# Two Helices on a Greasy Groove: A Walk Through Binder Mutations on a LigA-Type Domain

The surface that matters here is mostly greasy. Helices on the target present a tryptophan, methionines, leucines and a phenylalanine, and a short loop and a few small polar side chains along the edge offer hydrogen bonds. The target is the LigAB LigA subunit domain-containing protein of the extradiol ring-cleavage dioxygenase family, from Alphaproteobacteria. The binder is a small helical protein that covers this surface with its third and fourth helices. No laboratory measurements stand behind this account: the structures and the binding effects are all computational predictions.

Target sequence: MTQIATERALWDVTSGPDKIQQYMADPDAFLAPYGMSDEEKALMKEKNVKALADQGHSHMLLMLFFVAVSGGFSALPEYLGALNGPAQ

Starting binder sequence: MKSARRILEEIFDEIIEYVDDPDKADKLLYELINFLSKNFGSPELAEELFRVFRLFIEDYRKAEPENKDRYLRRLREFFRGFVEYIEEIIRKNQ

Modelled complex:
């Protein structure tokens, strides 16, 4: 599996409201063409931004992805908590 | 008298304008953190946001040249949404 496939999916899912809607309607269908492993797909579906950041993915893309799929910027504190682990 | 929206919009516009100037961008992020610390609800959360925004700017500077415009468009979208969120937080904390 390559980090490149997941990074491409992150760029595409965050590219606009239509892509967010497609992703949320059927994440498996959205992610299928990227050549991602089942584990990488699970990380995105679980919104595990800490694991994705630990793999070296863009912090901007991860925040944009997380807030977009979590109902907007009201989820920003949740993102910060998830990224930093135990700190609040 | 400037509203919180206008203050943040001006700071973010300058951050975008000077995104390739590390010293100026850091100064502008510091201005942002001072504003957020007074108005966002917790100095610790404001410091976390400072670190994350600095990482965004560093990600932009490291991006391949063909991705920089795309990166800036995403950063502008993020700032626009963030301003609306902060405005709501300030309103609720009155």
């Amino acid at each position: 599996m390559t980090q490149i496939a997941t990074e491409r999916a992150l760029w595409d899912v965050t590219s606009g409201p239509d892509k967010i809607q497609q992703y949320m309607a059927d994440p498996d269908a959205f992610l299928a063409p990227y050549g991602m492993s089942d584990e990488e797909k699970a990380l995105m579906k679980e919104k595990n931004v800490k694991a994705l950041a630990d793999q070296g993915h863009s912090h901007m893309l991860l925040m944009l992805f997380f807030v977009a799929v979590s109902g907007g910027f009201s989820a920003l504190p949740e993102y910060l908590g998830a990224l930093n682990g135990p700190a609040q | 008298m400037k509203s919180a929206r206008r203050i943040l919009e001006e700071i973010f516009d300058e951050i975008i304008e000077y995104v390739d100037d590390p010293d100026k961008a850091d100064k502008l992020l510091y201005e942002l953190i001072n504003f957020l610390s007074k108005n966002f609800g917790s100095p610790e959360l404001a410091e976390e946001l400072f670190r994350v925004f600095r990482l965004f700017i560093e990600d932009y500077r490291k991006a391949e040249p063909e991705n920089k415009d795309r990166y800036l468009r995403r950063l502008r979208e993020f700032f626009r949404g963030f301003v609306e969120y902060i405005e709501e937080i300030i309103r609720k904390n009155q």

In the starting model, binder helix 3 lays L45 and L49 near the target's L80, V52 against M63, and L55 and F56 over H59. D59, on the same helix, hydrogen-bonds with S58. Helix 4 brings R70, Y71 and R74 to the target's W11, while F78, F82 and Y85 gather around F73. Each candidate below changes the working design, meaning the best design so far, and a mutation is carried forward only if the prediction improves.

## F82A

The first candidate shortens F82, on binder helix 4, to alanine. In the working design this phenylalanine rests against the target's F73 and L76.

With F82A, the overall complex seems more loosely bound in the prediction, so F82 stays. The modelled pose shifts, leaving A82 with only a faint contact to M60. Contacts from the binder's L49 to L76 and L80, and from V52 to M63, disappear as well. A likely reason is that alanine is too small to replace the greasy surface of the ring.

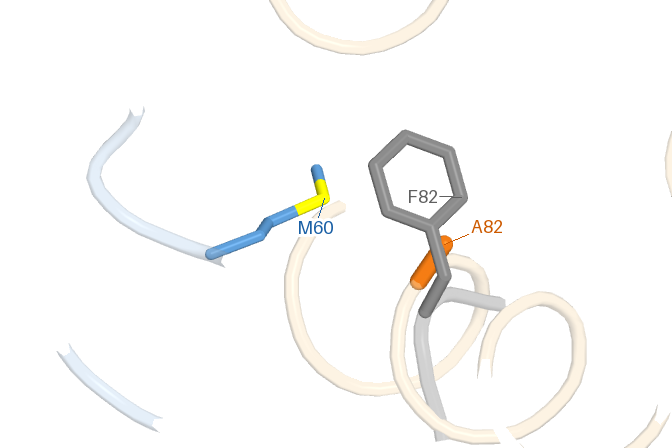
F82A on the binder, with the old side chain in gray, the new one in orange and the target's M60 in blue. Only one of the repeated predictions is pictured each time, with dashes for its possible hydrogen bonds; the discussion ignores those that don't recur across predictions.

## F82V/Y85K

This candidate makes two mutations on helix 4. F82, which touches F73 and L76, becomes valine, and Y85, which touches F73, S74 and L76, becomes lysine.

The predicted binding call for F82V/Y85K is much weaker than the working design, and neither mutation is kept. The model gives no reliable placement for the new side chains, so there are no new contacts to read. Losing two aromatic rings beside a greasy patch, one of them to a charged side chain, plausibly hurts, but the pair doesn't show how the cost is shared.

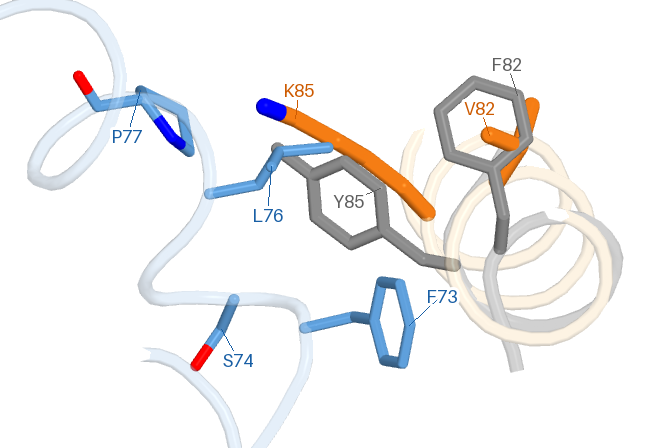
F82V and Y85K laid onto the earlier design's pose, near the target's F73, S74, L76 and P77.

## R70Y/Y71F

Two neighbors near the start of the helix 4 contact change next. R70 lies against the target's W11. Y71 touches W11 and M60 and also hydrogen-bonds with S58. The candidate turns R70 into tyrosine and Y71 into phenylalanine.

Relative to the working design, R70Y/Y71F probably binds much worse, by prediction, and it is set aside. Its interface can't be modelled dependably. Phenylalanine lacks the hydroxyl group of tyrosine, so the bond to S58 may be part of the loss, though R70Y changes at the same time and could matter just as much.

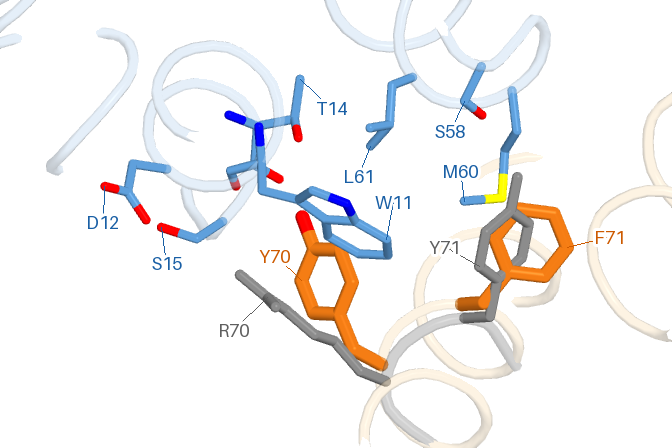
R70Y and Y71F laid onto the earlier design's pose, with W11, S58, M60 and nearby target residues.

## L45H/L75V

L45, on helix 3, sits against the target's L80. L75, on helix 4, has only a marginal contact with M60. Here they become histidine and valine.

On this binder, L45H/L75V is predicted to hold the target far more loosely, and the working design is unchanged. The new side chains have no trustworthy position in the model. Histidine is more polar than leucine and may suit L80 less well, but L75V came along with it, so the cause remains open.

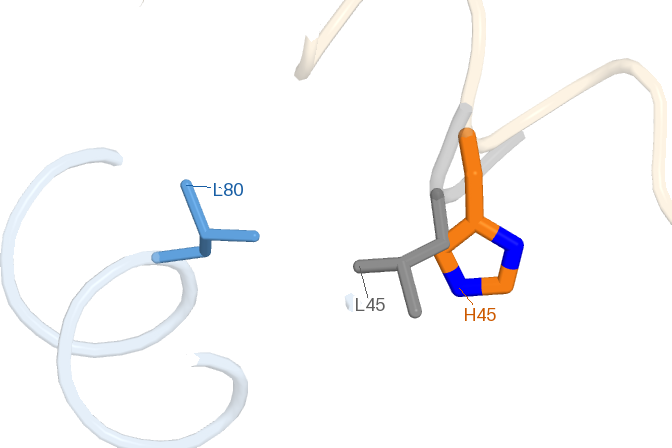
L45H laid onto the earlier design's pose, beside the target's L80.

## L45W/L55P

L45 changes again, this time to tryptophan, and L55 becomes proline. Both are on helix 3, with L45 against the target's L80 and L55 against H59.

With L45W/L55P, the overall complex seems much more loosely bound in the prediction, and both leucines stay. Again the model offers no dependable contacts. Proline tends to disrupt helices, which makes L55P a reasonable suspect, but this candidate can't separate it from the bulky tryptophan.

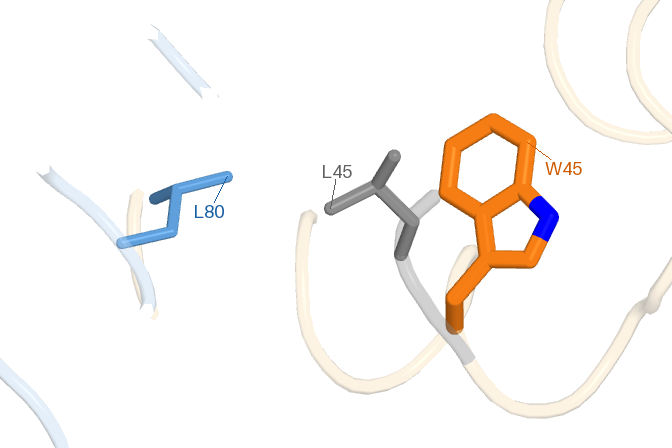
L45W laid onto the earlier design's pose, beside the target's L80.

## D59Q/G81Y

D59, at the polar edge of helix 3, hydrogen-bonds with S58 and with the backbone of H59. G81, on helix 4, just grazes F73. The candidate carries glutamine at 59 and tyrosine at 81.

The predicted binding call for D59Q/G81Y is far weaker than the working design, so D59 and G81 remain. No new contact is modelled with confidence. Glutamine gives up the negative charge of aspartate, and tyrosine adds a great deal of bulk where glycine had none. Either could be responsible.

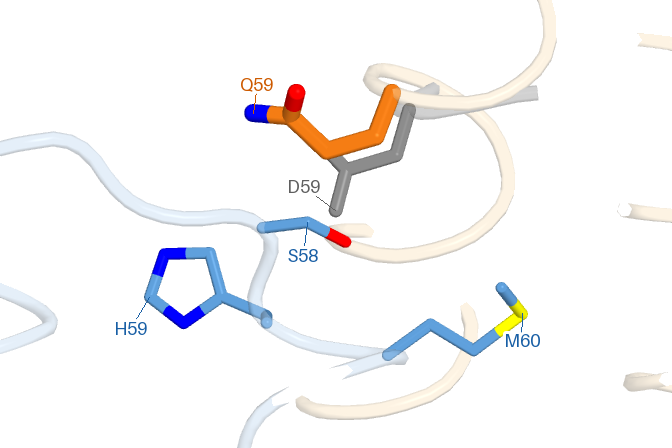
D59Q laid onto the earlier design's pose, near the target's S58, H59 and M60.

## D59E

The same aspartate now becomes glutamate, alone. The starting point is again D59 with its hydrogen bonds to S58 and to the backbone of H59.

Relative to the working design, D59E probably binds better, by prediction, and it is carried forward. E59 keeps both hydrogen bonds, adds one to the backbone of M60, and lies against S58 and H59. Glutamate has the same charge as aspartate on a slightly longer side chain, and that extra reach is the likely benefit. It outweighs a contact lost elsewhere, between the binder's Y85 and L76.

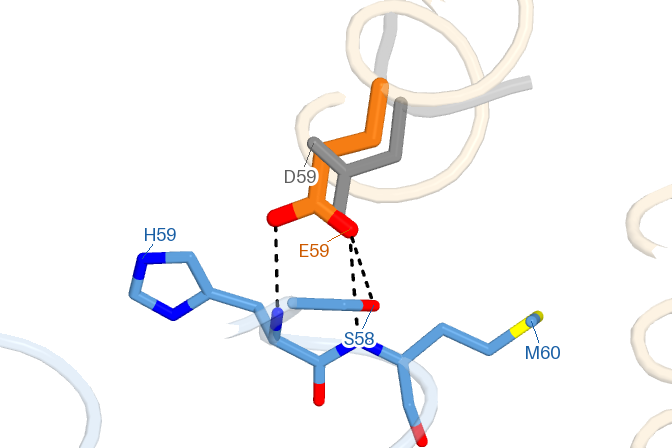
D59E with the target's S58, H59 and M60.

## V52L/F56I

Two greasy positions on helix 3 change together. V52 touches M63, and F56 touches H59, M60 and M63. They become leucine and isoleucine.

On this binder, V52L/F56I is predicted to hold the target more tightly, and both mutations join the working design. L52 keeps M63 and now also reaches Y79 and L80, while I56 holds the same three residues that F56 did. The larger leucine probably helps by covering more greasy surface. What F56I contributes is unclear, since the two were never separated.

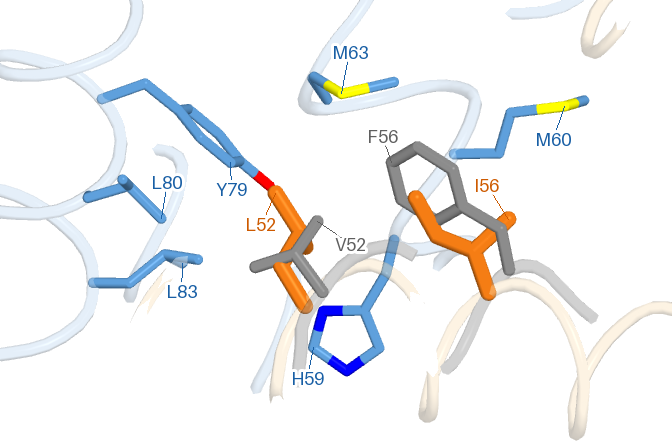
V52L and F56I with the target's H59, M60, M63, Y79, L80 and L83.

## R74K

R74, on helix 4, is the busiest polar residue of the interface. It hydrogen-bonds with T14 and with the backbone of W11, and it lies along W11, S15 and M60. The candidate replaces it with lysine, which keeps the positive charge.

With R74K, the overall complex seems more loosely bound in the prediction, and arginine stays. K74 still hydrogen-bonds with T14, including its backbone, and touches L64, but it loses the bond to the backbone of W11 and the contact with S15. Arginine's larger, flatter charged group can make more hydrogen bonds than lysine's, which probably explains the preference.

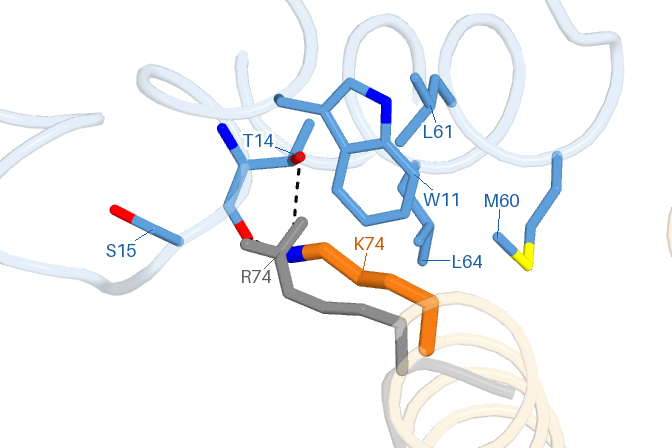
R74K with the target's W11, T14, S15, M60, L61 and L64.

## L55F

L55, on helix 3, touches the target's H59. Phenylalanine takes its place here, trading one greasy side chain for a larger, aromatic one.

The predicted binding call for L55F is much weaker than the working design, and L55 remains. F55 still touches H59, so the listed contacts don't explain the drop. The extra bulk may be hard to accommodate, but that is only an inference.

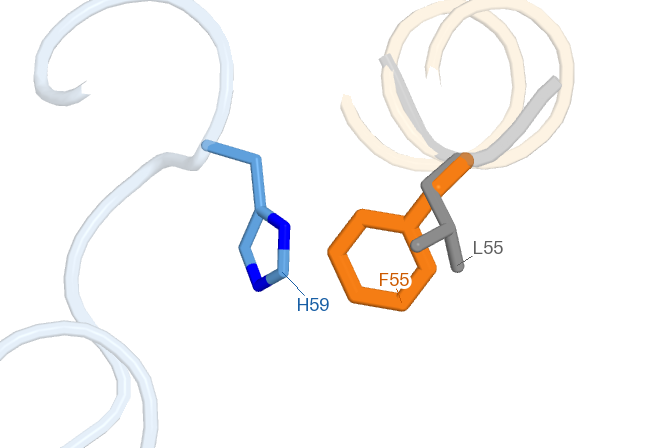
L55F beside the target's H59.

## E48Q/R70E

E48, on helix 3, touches L80, and R70, on helix 4, touches W11. E48 becomes glutamine, losing its charge, and R70 becomes glutamate, reversing its charge.

Relative to the working design, E48Q/R70E probably binds better, by prediction, and both mutations are carried forward. Q48 still meets L80 and E70 still meets W11. The gains appear elsewhere on the binder, where R74 now touches L64 and F78 touches L76. The contacts don't say why the changes of charge help, or which of the two matters more.

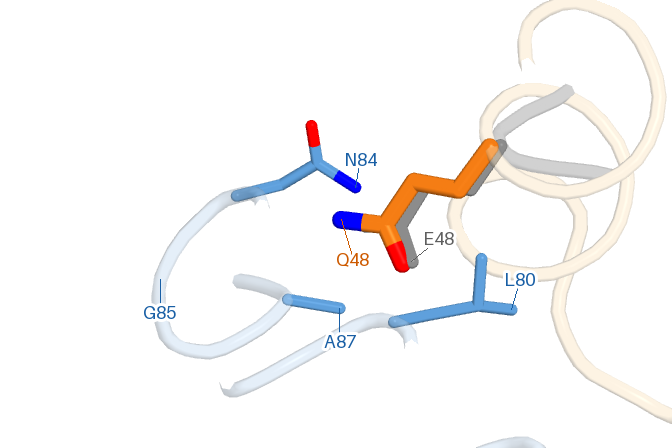
E48Q near the target's L80, N84, G85 and A87.

## L45Y/G81A

In the current working design, L45 rests on P77 rather than L80. G81 still only grazes F73. The candidate puts tyrosine at 45 and alanine at 81.

On this binder, L45Y/G81A is predicted to hold the target more loosely, and neither mutation is kept. That happens even though Y45 touches both P77 and L80, and A81 makes a fuller contact with F73. The binder's F78 loses L76, which may be part of the cost. New contacts at the mutated positions don't guarantee a better complex.

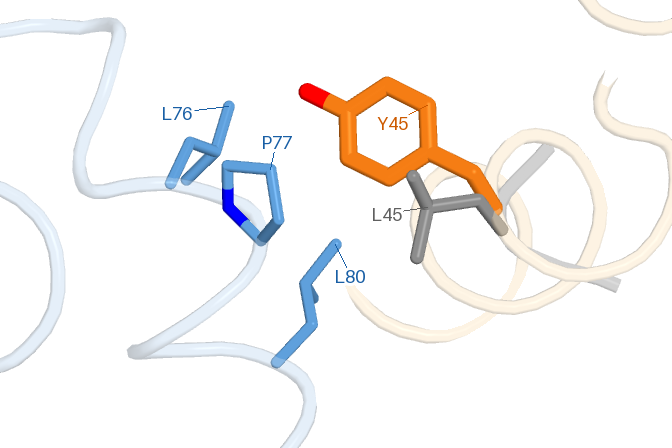
L45Y with the target's L76, P77 and L80.

## R74K/G81A

Lysine returns at 74, now with alanine at 81. R74 currently hydrogen-bonds with T14 and with the backbones of W11 and T14, and touches W11, S15, M60 and L64. G81 grazes F73.

With R74K/G81A, the overall complex seems much more loosely bound in the prediction, and the working design stands. K74 keeps the hydrogen bonds and gains L61, but loses S15. A81 sits against F73, while the binder's I56 loses M63 and F78 loses L76. Lysine already looked unfavorable alone, so it probably contributes; the share due to G81A is uncertain.

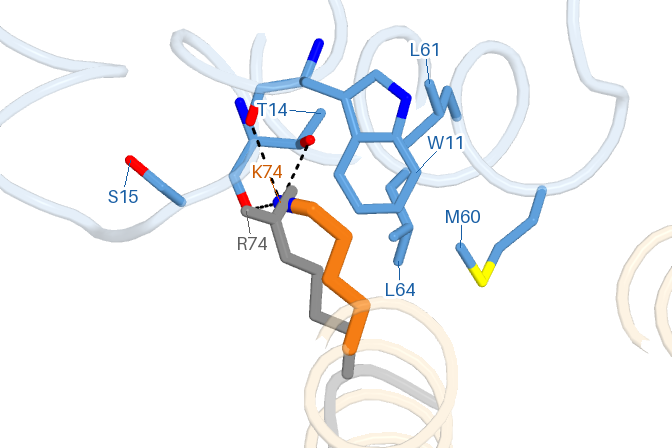
R74K with the target's W11, T14, S15, M60, L61 and L64.

## R74K/E77R

R74 has the same contacts as before, and E77, also on helix 4, has no lasting contact with the target. The mutations are lysine at 74 and arginine at 77.

The predicted binding call for R74K/E77R is weaker than the working design, so both original residues stay. R77 does form a new hydrogen bond with the backbone of T14, and K74 keeps its own. Still, K74 loses S15 and the binder's F78 loses L76. The new arginine apparently doesn't make up for the one removed at 74.

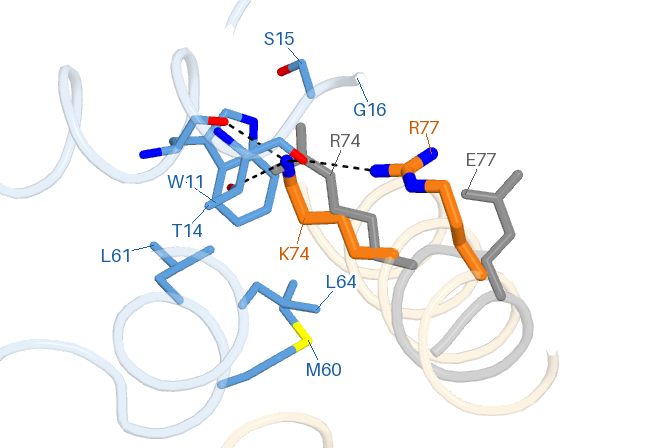
R74K and E77R with the target's W11, T14, S15, G16, M60, L61 and L64.

## L45Y/R74K

This candidate joins two mutations already seen in other company: tyrosine at 45, where leucine touches P77, and lysine at 74, where arginine grips W11 and T14.

Relative to the working design, L45Y/R74K probably binds much worse, by prediction, and it is dropped. Y45 touches only P77, and K74 again trades S15 for L61. Elsewhere, the binder's L52 and I56 both lose M63, and F78 loses L76. Lysine at 74 is a likely contributor, but the pair alone doesn't settle it.

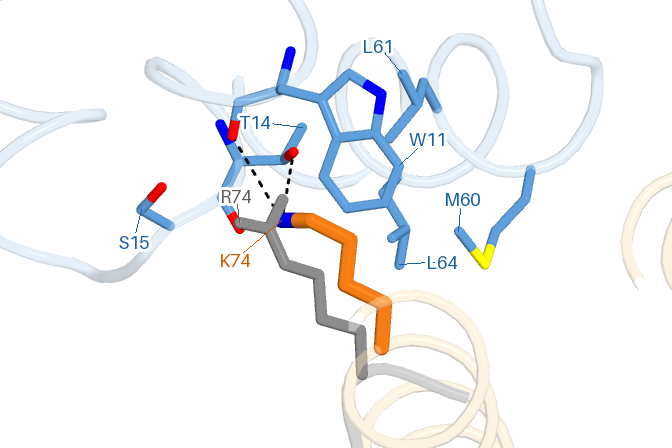
R74K with the target's W11, T14, S15, M60, L61 and L64.

## L55N

L55 is tested once more beside H59, this time as asparagine, which is smaller than phenylalanine and polar.

On this binder, L55N is predicted to hold the target more loosely, and leucine stays. N55 still touches H59, but the binder's Y71 loses W11 and F78 loses L76. Asparagine's polarity probably suits this position less well than leucine's greasy side chain.

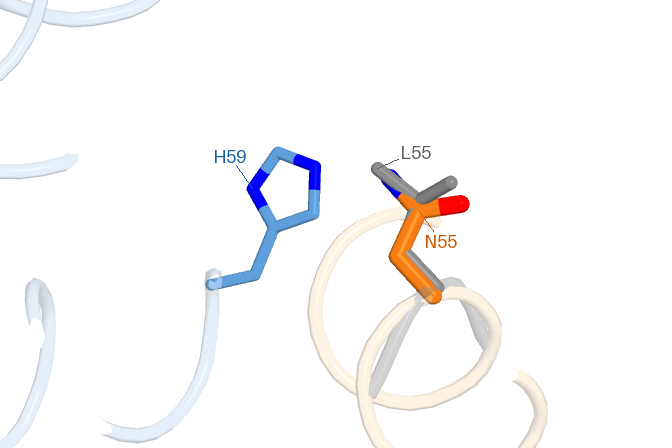
L55N beside the target's H59.

## L45Y

Finally, tyrosine at 45 is tried alone, replacing the leucine that touches P77.

With L45Y, the overall complex seems about as tightly bound in the prediction, so there is no reason to replace the working design. Y45 touches P77 and L80. The added contact brings no predicted gain, perhaps because leucine already covers this greasy spot well enough.

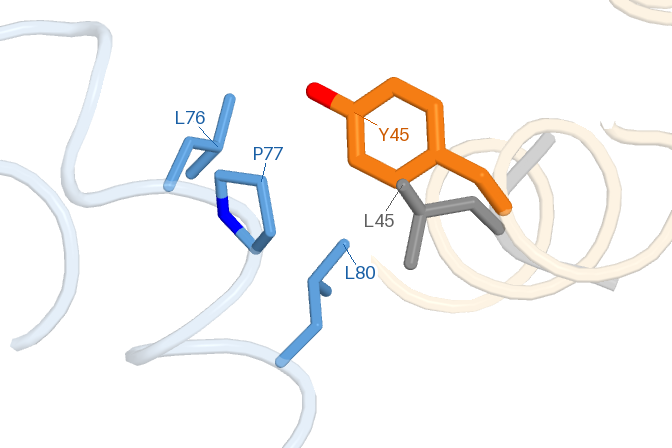
L45Y with the target's L76, P77 and L80.

## The design that remains

The overall best is the working design carrying E48Q, V52L, F56I, D59E and R70E. It is predicted to bind far better than the starting design, with a confidently modelled interface.

Final binder sequence: MKSARRILEEIFDEIIEYVDDPDKADKLLYELINFLSKNFGSPELAEQLFRLFRLIIEEYRKAEPENKDEYLRRLREFFRGFVEYIEEIIRKNQ

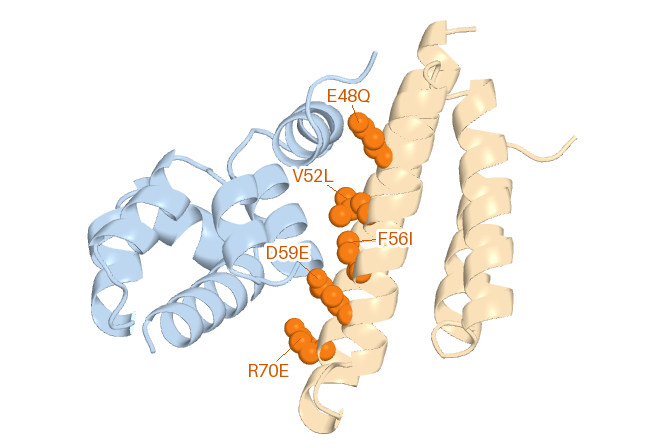
The whole final complex, with the target in pale blue, the binder in pale orange and the side chains that differ from the start as orange spheres.

## What this target wants from a binder

The predictions favor a greasy core framed by a few well-placed polar residues. On helix 3, they favor leucine at 55: phenylalanine and asparagine each look worse alone, and proline appears only in a failed pair. Leucine at 52 and isoleucine at 56 are favored as a pair, around M63 and its neighbors. Position 45 is more forgiving, since leucine and tyrosine come out about equal. Histidine and tryptophan there were seen only in poor pairs, so their own effects are unknown.

At the polar edge, position 59 wants a negative charge with reach. Glutamate is predicted to beat aspartate at S58 and the nearby backbone, while glutamine was tried only alongside G81Y. Position 74 wants arginine, facing W11, T14 and S15. Lysine there looks worse alone and in every pair that contains it, so matching the charge is not enough.

On helix 4, position 82 needs a large greasy side chain against F73 and L76. Alanine looks worse alone, and valine failed alongside Y85K. The aromatic residues at 71 and 85 are best kept, though the evidence comes only from pairs. L49 and F78 also touch the greasy surface but were never varied. Glycine at 81 is best left alone: alanine there came with a loss in both pairs, including one with the otherwise neutral L45Y, although it was never tested by itself. Glutamine at 48 and glutamate at 70 are favored together, for reasons the contacts don't reveal.

What to avoid, then, is shrinking the ring at 82, swapping arginine for lysine at 74, and adding bulk or polarity at 55. A new contact is also weak evidence by itself, as several candidates gain one and are still predicted to bind worse.